Scientist: What is the starting design, and how does it sit? I have a 121-residue nanobody against a Crp/Fnr family transcriptional regulator from Gammaproteobacteria, possibly just one domain of it.

Target: MEMLNLNKGRKQSAELVKLFEQLDAPSRRSLLDYAQWLAERGGRRTDEAEPDAPTRPLDIPRPESESVIKAIKRLSATYPMIDRGKLFNQTSTLMTQHVMQGREAADIIDELEALFRAEFEKLEGAE

Starting nanobody: QVQLQESGGGLEQPGGSLRLSCATSGVGYEIRLIGWYRQAPGKQRELVATFTGDDIENYADFVEGRFTISRDNAKNTVYLQMNGLRPEDTAVYYCHAIAKKRGSRVLESYWGQGTQVTVSS

Colleague: Every structure and outcome here is computed by a prediction model, with no binding measurements behind it. Numbering runs sequentially along each chain, without an antibody scheme.

The nanobody lies along the target helix spanning Asp110 to Lys122. Binder Leu33, Ile98 and Leu107 cover the patch around target Ala114, while binder Arg32 and Lys100 form salt bridges with target Asp110. CDR2 reaches a neighbouring helix, and CDR3 extends to the target loop at Arg62 to Glu64.

Scientist: How does the mutant R105H+S109D fare?

Colleague: It scores far below the starting design, our incumbent. In CDR3, Arg105 hydrogen-bonds to the backbone of target Arg62 and Pro63 and pairs with Glu64, while Ser109 hydrogen-bonds to target Arg117 and Glu121. The mutant has no reliable placement. Aspartate may be repelled by Glu121, but either edit could be responsible.

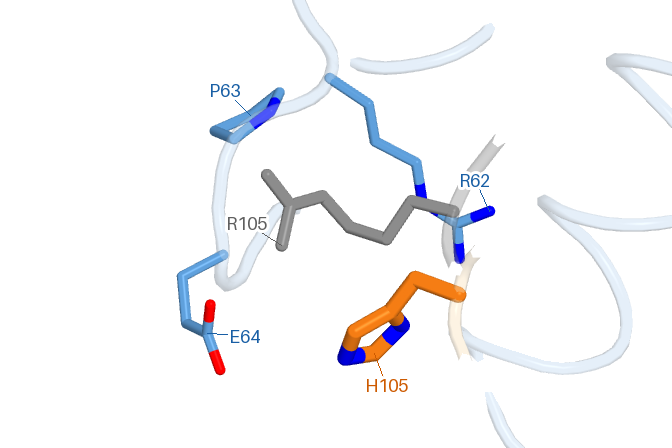
R105H beside target Arg62, Pro63 and Glu64, with the old side chain gray, the new one orange and target residues blue. These views use one predicted model apiece and draw its polar contacts as dashes; the text goes by what most predictions agree on, which may be fewer bonds.

Scientist: What about R32I+L33M, in CDR1?

Colleague: That scores about level with the incumbent, which stays. Ile32 gives up the salt bridge but rests against target Asp110 and Glu111, and Met33 covers target Ala114, Leu115 and Ala118 as leucine does. Elsewhere, binder Ile56 gains contact with Leu115, Ile98 loses Ala118, and both hydrogen bonds to Glu121 disappear. Gains and losses may cancel.

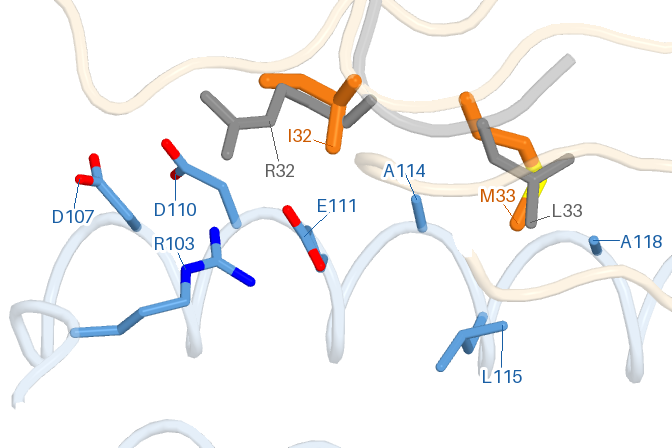
R32I+L33M with nearby target residues, including Asp110, Glu111, Ala114, Leu115 and Ala118.

Scientist: And H96D+S109A?

Colleague: It scores far below the incumbent. Both original CDR3 side chains hydrogen-bond to target Glu121, and the mutant cannot be positioned with confidence. Alanine has no hydroxyl to offer, and aspartate would face a like charge, so plausibly the pair leaves Glu121 poorly partnered.

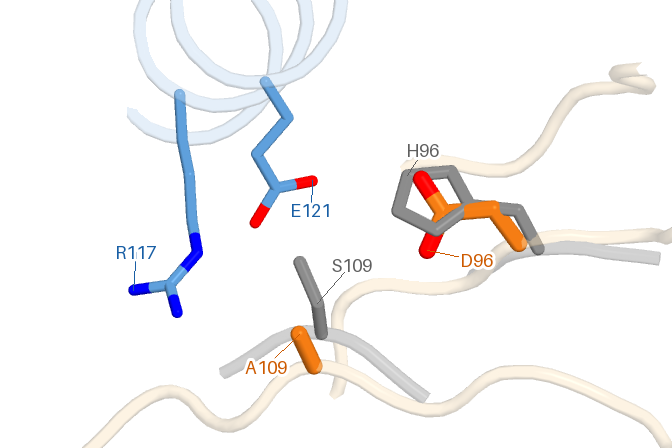
H96D+S109A overlaid on the earlier design's pose, near target Arg117 and Glu121.

Scientist: What does L107E do alone?

Colleague: This mutant also scores far below. Binder Leu107 nestles against target Glu113 and Ala114, and its backbone hydrogen-bonds to Arg117. With glutamate there, no dependable arrangement emerges. I infer that an acid is unwelcome in a partly buried spot beside Glu113.

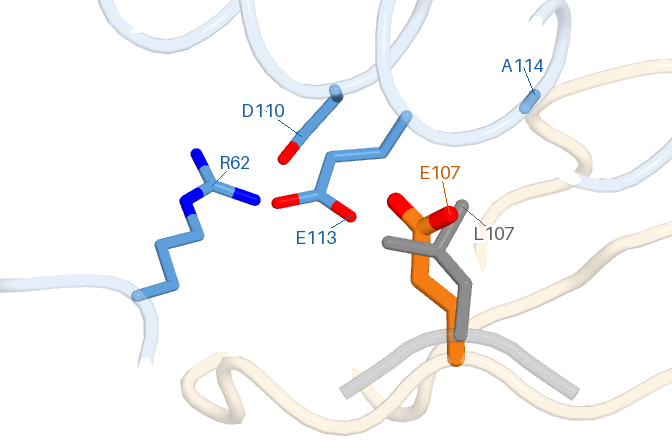
L107E superimposed on the earlier design's pose, with target Arg62, Asp110, Glu113 and Ala114.

Scientist: How does I56H+R105K compare?

Colleague: Its score falls far below the incumbent's. Ile56, in CDR2, sits against target Gln90, Thr93 and Leu94, where a polar ring may fit poorly. Lysine keeps the charge at binder position 105, yet the modelled complex is uncertain, and the two effects cannot be separated.

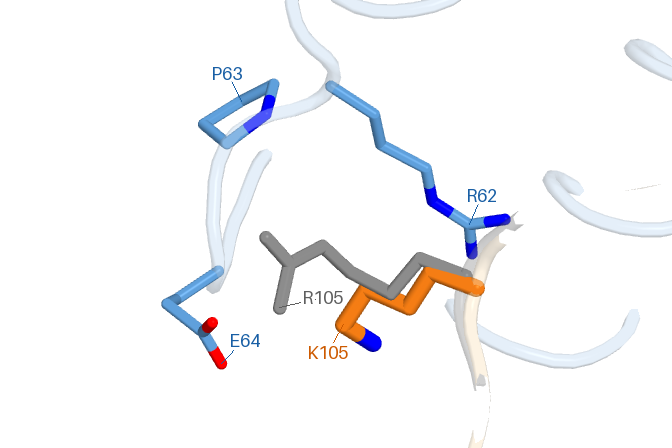
R105K next to target Arg62, Pro63 and Glu64.

Scientist: And I56T+R105E, at the same positions?

Colleague: Again the mutant scores far below, with no trustworthy binding mode. Threonine offers target Leu94 less nonpolar surface, and glutamate would put a negative charge near target Glu64. Either could hurt.

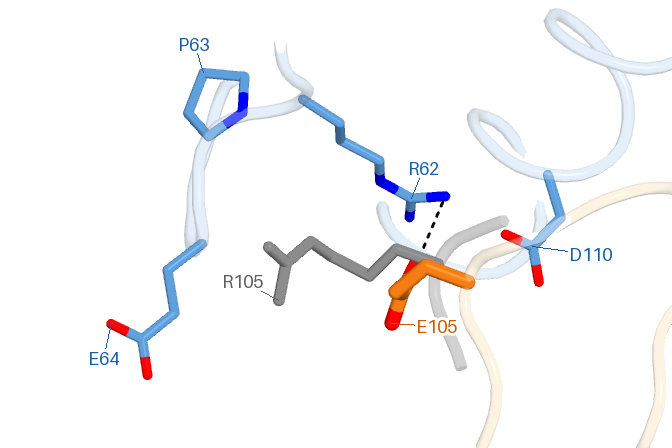
R105E with target Arg62, Pro63, Glu64 and Asp110.

Scientist: What happens with L33M+I56A?

Colleague: It scores far below the incumbent, and its placement is unresolved. Met33 preserves leucine's contacts when paired with R32I, so suspicion falls on Ala56, probably too small to cover target Gln90, Thr93 and Leu94.

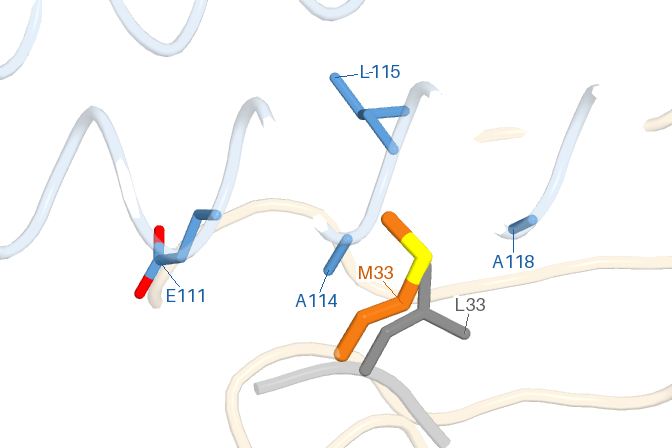
L33M among target Glu111, Ala114, Leu115 and Ala118.

Scientist: What of I56L+S109T?

Colleague: This one scores above the incumbent and replaces it. Leu56 touches the same three target residues as isoleucine. Thr109 keeps the hydrogen bonds to target Arg117 and Glu121 and adds packing against Glu121, presumably through its extra methyl. The binder's framework Gln44 also meets target Ala126. Both edits preserve the original chemistry while adjusting shape, though neither can take sole credit.

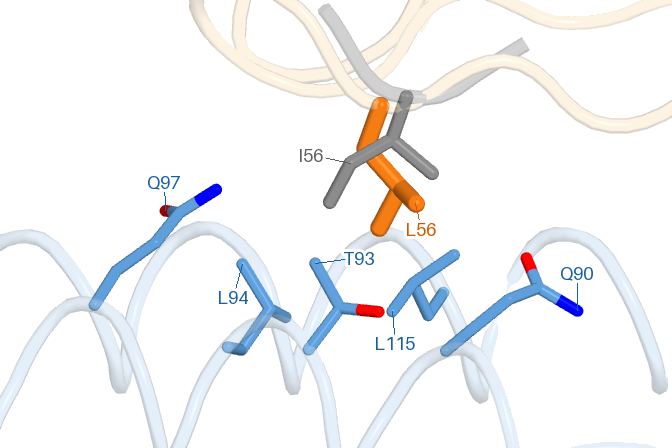
I56L with target Gln90, Thr93, Leu94, Gln97 and Leu115.

Scientist: Building on that, how is R32P+G53S?

Colleague: It scores far below the new incumbent. There, binder Arg32 forms salt bridges with target Asp107 and Asp110, while Gly53, in CDR2, only grazes target Glu111. The mutant finds no convincing position. Proline removes the charge and constrains the backbone; since Ile32 is tolerated alongside Met33, the constraint may matter more. Serine could contribute too.

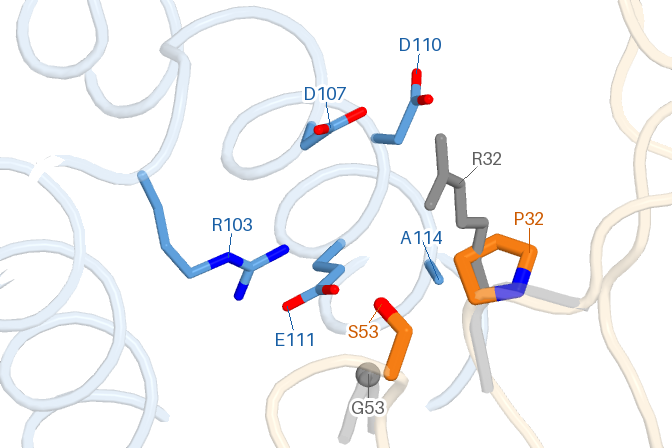
R32P+G53S laid over the earlier design's pose, near target Arg103, Asp107, Asp110, Glu111 and Ala114.

Scientist: And R32K?

Colleague: The mutant scores above the incumbent, so Lys32 is carried forward. It keeps the packing and salt bridge with target Asp110 but drops the bridge to Asp107. A positive charge suits this acidic patch, although the contacts do not explain why lysine beats arginine.

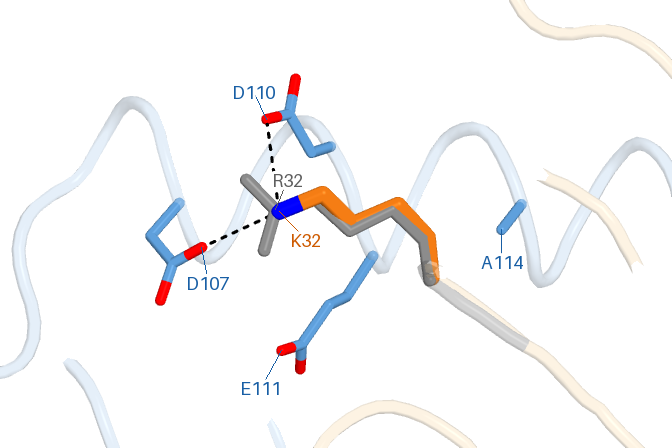
R32K beside target Asp107, Asp110, Glu111 and Ala114.

Scientist: What does G53S do by itself?

Colleague: It scores below the incumbent and is dropped. Serine, like glycine, merely brushes target Glu111, so the contacts give no reason. Perhaps the binder's CDR2 turn prefers glycine's backbone freedom.

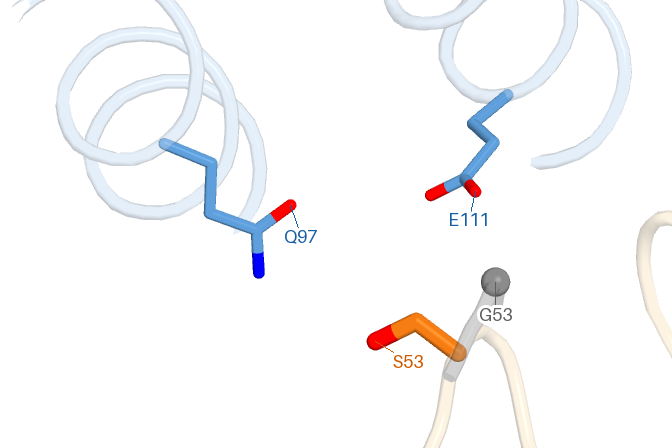
G53S near target Gln97 and Glu111.

Scientist: How about N58E+R105L?

Colleague: That scores above, and becomes the incumbent. In CDR2, Asn58 rests on target Gln90; Glu58 instead forms a salt bridge with target Lys122, despite the like charge of nearby Glu119. Leu105 loses the hydrogen bond to target Pro63 but still packs against Arg62 and Glu64, with a backbone hydrogen bond to Arg62. So position 105 can do without a positive charge, at least here. The gain could come from either edit.

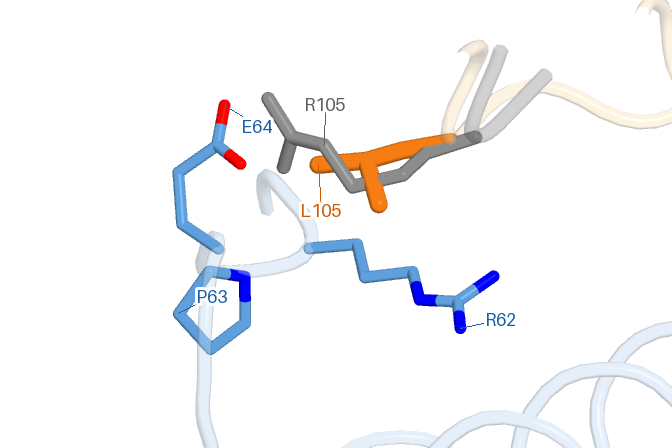
R105L against target Arg62, Pro63 and Glu64.

Scientist: Where does D55L land?

Colleague: It scores about even with the incumbent and is not kept. Binder Asp55 hydrogen-bonds to target Gln97, which leucine hardly reaches. That bond apparently contributes little.

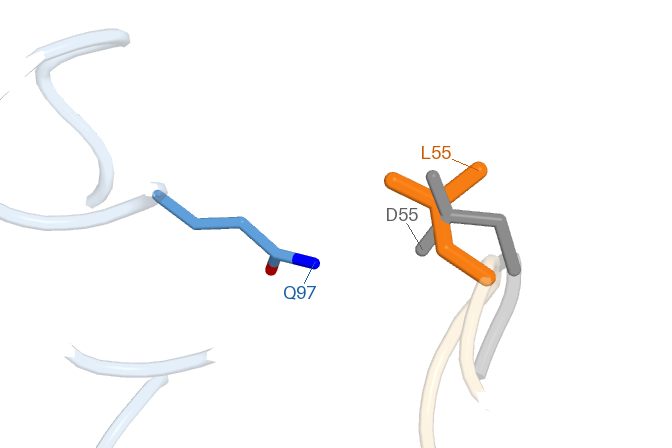
D55L next to target Gln97.

Scientist: And L56N+T109W?

Colleague: The score is far below the incumbent's, and the mutant has no well-defined docking. Asparagine puts a polar amide against target Leu94, while tryptophan replaces the small hydroxyl side chain serving target Arg117 and Glu121 with a bulky ring. Both are plausible causes.

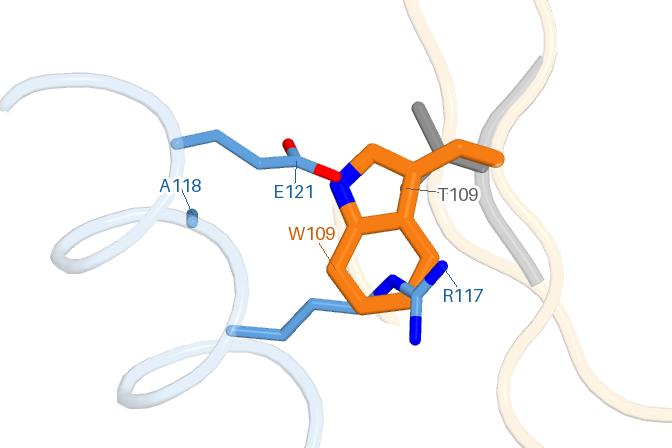
T109W placed on the earlier design's pose, with target Arg117, Ala118 and Glu121.

Scientist: What about H96N+T109L?

Colleague: It scores far below the incumbent, again without a credible placement. Leucine cannot make threonine's side-chain hydrogen bonds, and the shorter asparagine may not reach target Glu121 as histidine does. Their individual costs remain unknown.

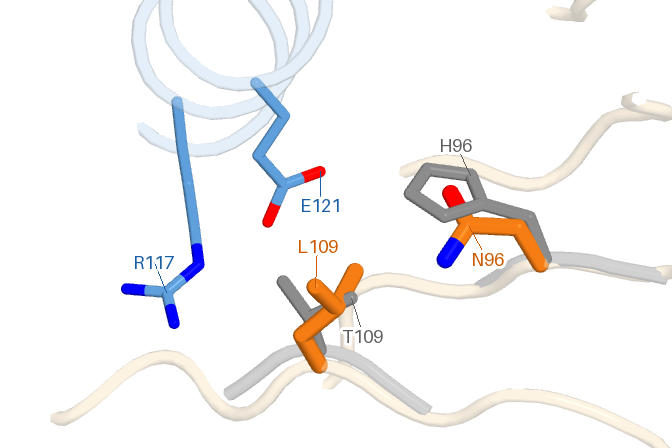
H96N+T109L aligned to the earlier design's pose, beside target Arg117 and Glu121.

Scientist: Which design comes out best overall?

Colleague: The one carrying R32K+I56L+N58E+R105L+S109T. It scores far above the start, and its interface is predicted with confidence.

Final nanobody: QVQLQESGGGLEQPGGSLRLSCATSGVGYEIKLIGWYRQAPGKQRELVATFTGDDLEEYADFVEGRFTISRDNAKNTVYLQMNGLRPEDTAVYYCHAIAKKRGSLVLETYWGQGTQVTVSS

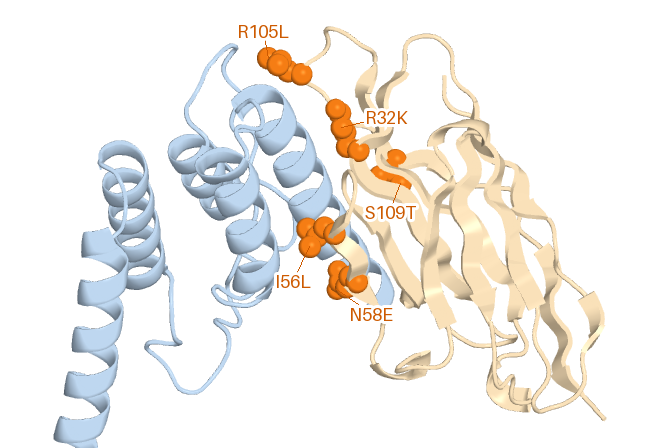
The whole final complex, with the target pale blue, the binder pale orange and side chains that differ from the start as orange spheres.

Scientist: So what does this target want from a binder?

Colleague: The predictions favor a nonpolar centre, with binder Leu33, Ile98 and Leu107 around target Ala114, and leucine or isoleucine at binder position 56 against target Gln90, Thr93 and Leu94. Around these, they favor matched polar partners: Lys32 and Lys100 for target Asp110, His96 for target Glu121, and a small hydroxyl side chain at 109 for target Arg117 and Glu121. Glu58, facing target Lys122, and Leu105, on the target's loop, are favored as a pair. Binder position 55 looks more forgiving.

The clearest things to avoid are glutamate at binder position 107 and, less severely, serine in place of Gly53. Proline at 32, small or polar residues at 56, and replacements at 96 or 109 other than that threonine also look risky, though the evidence for those comes only from paired edits.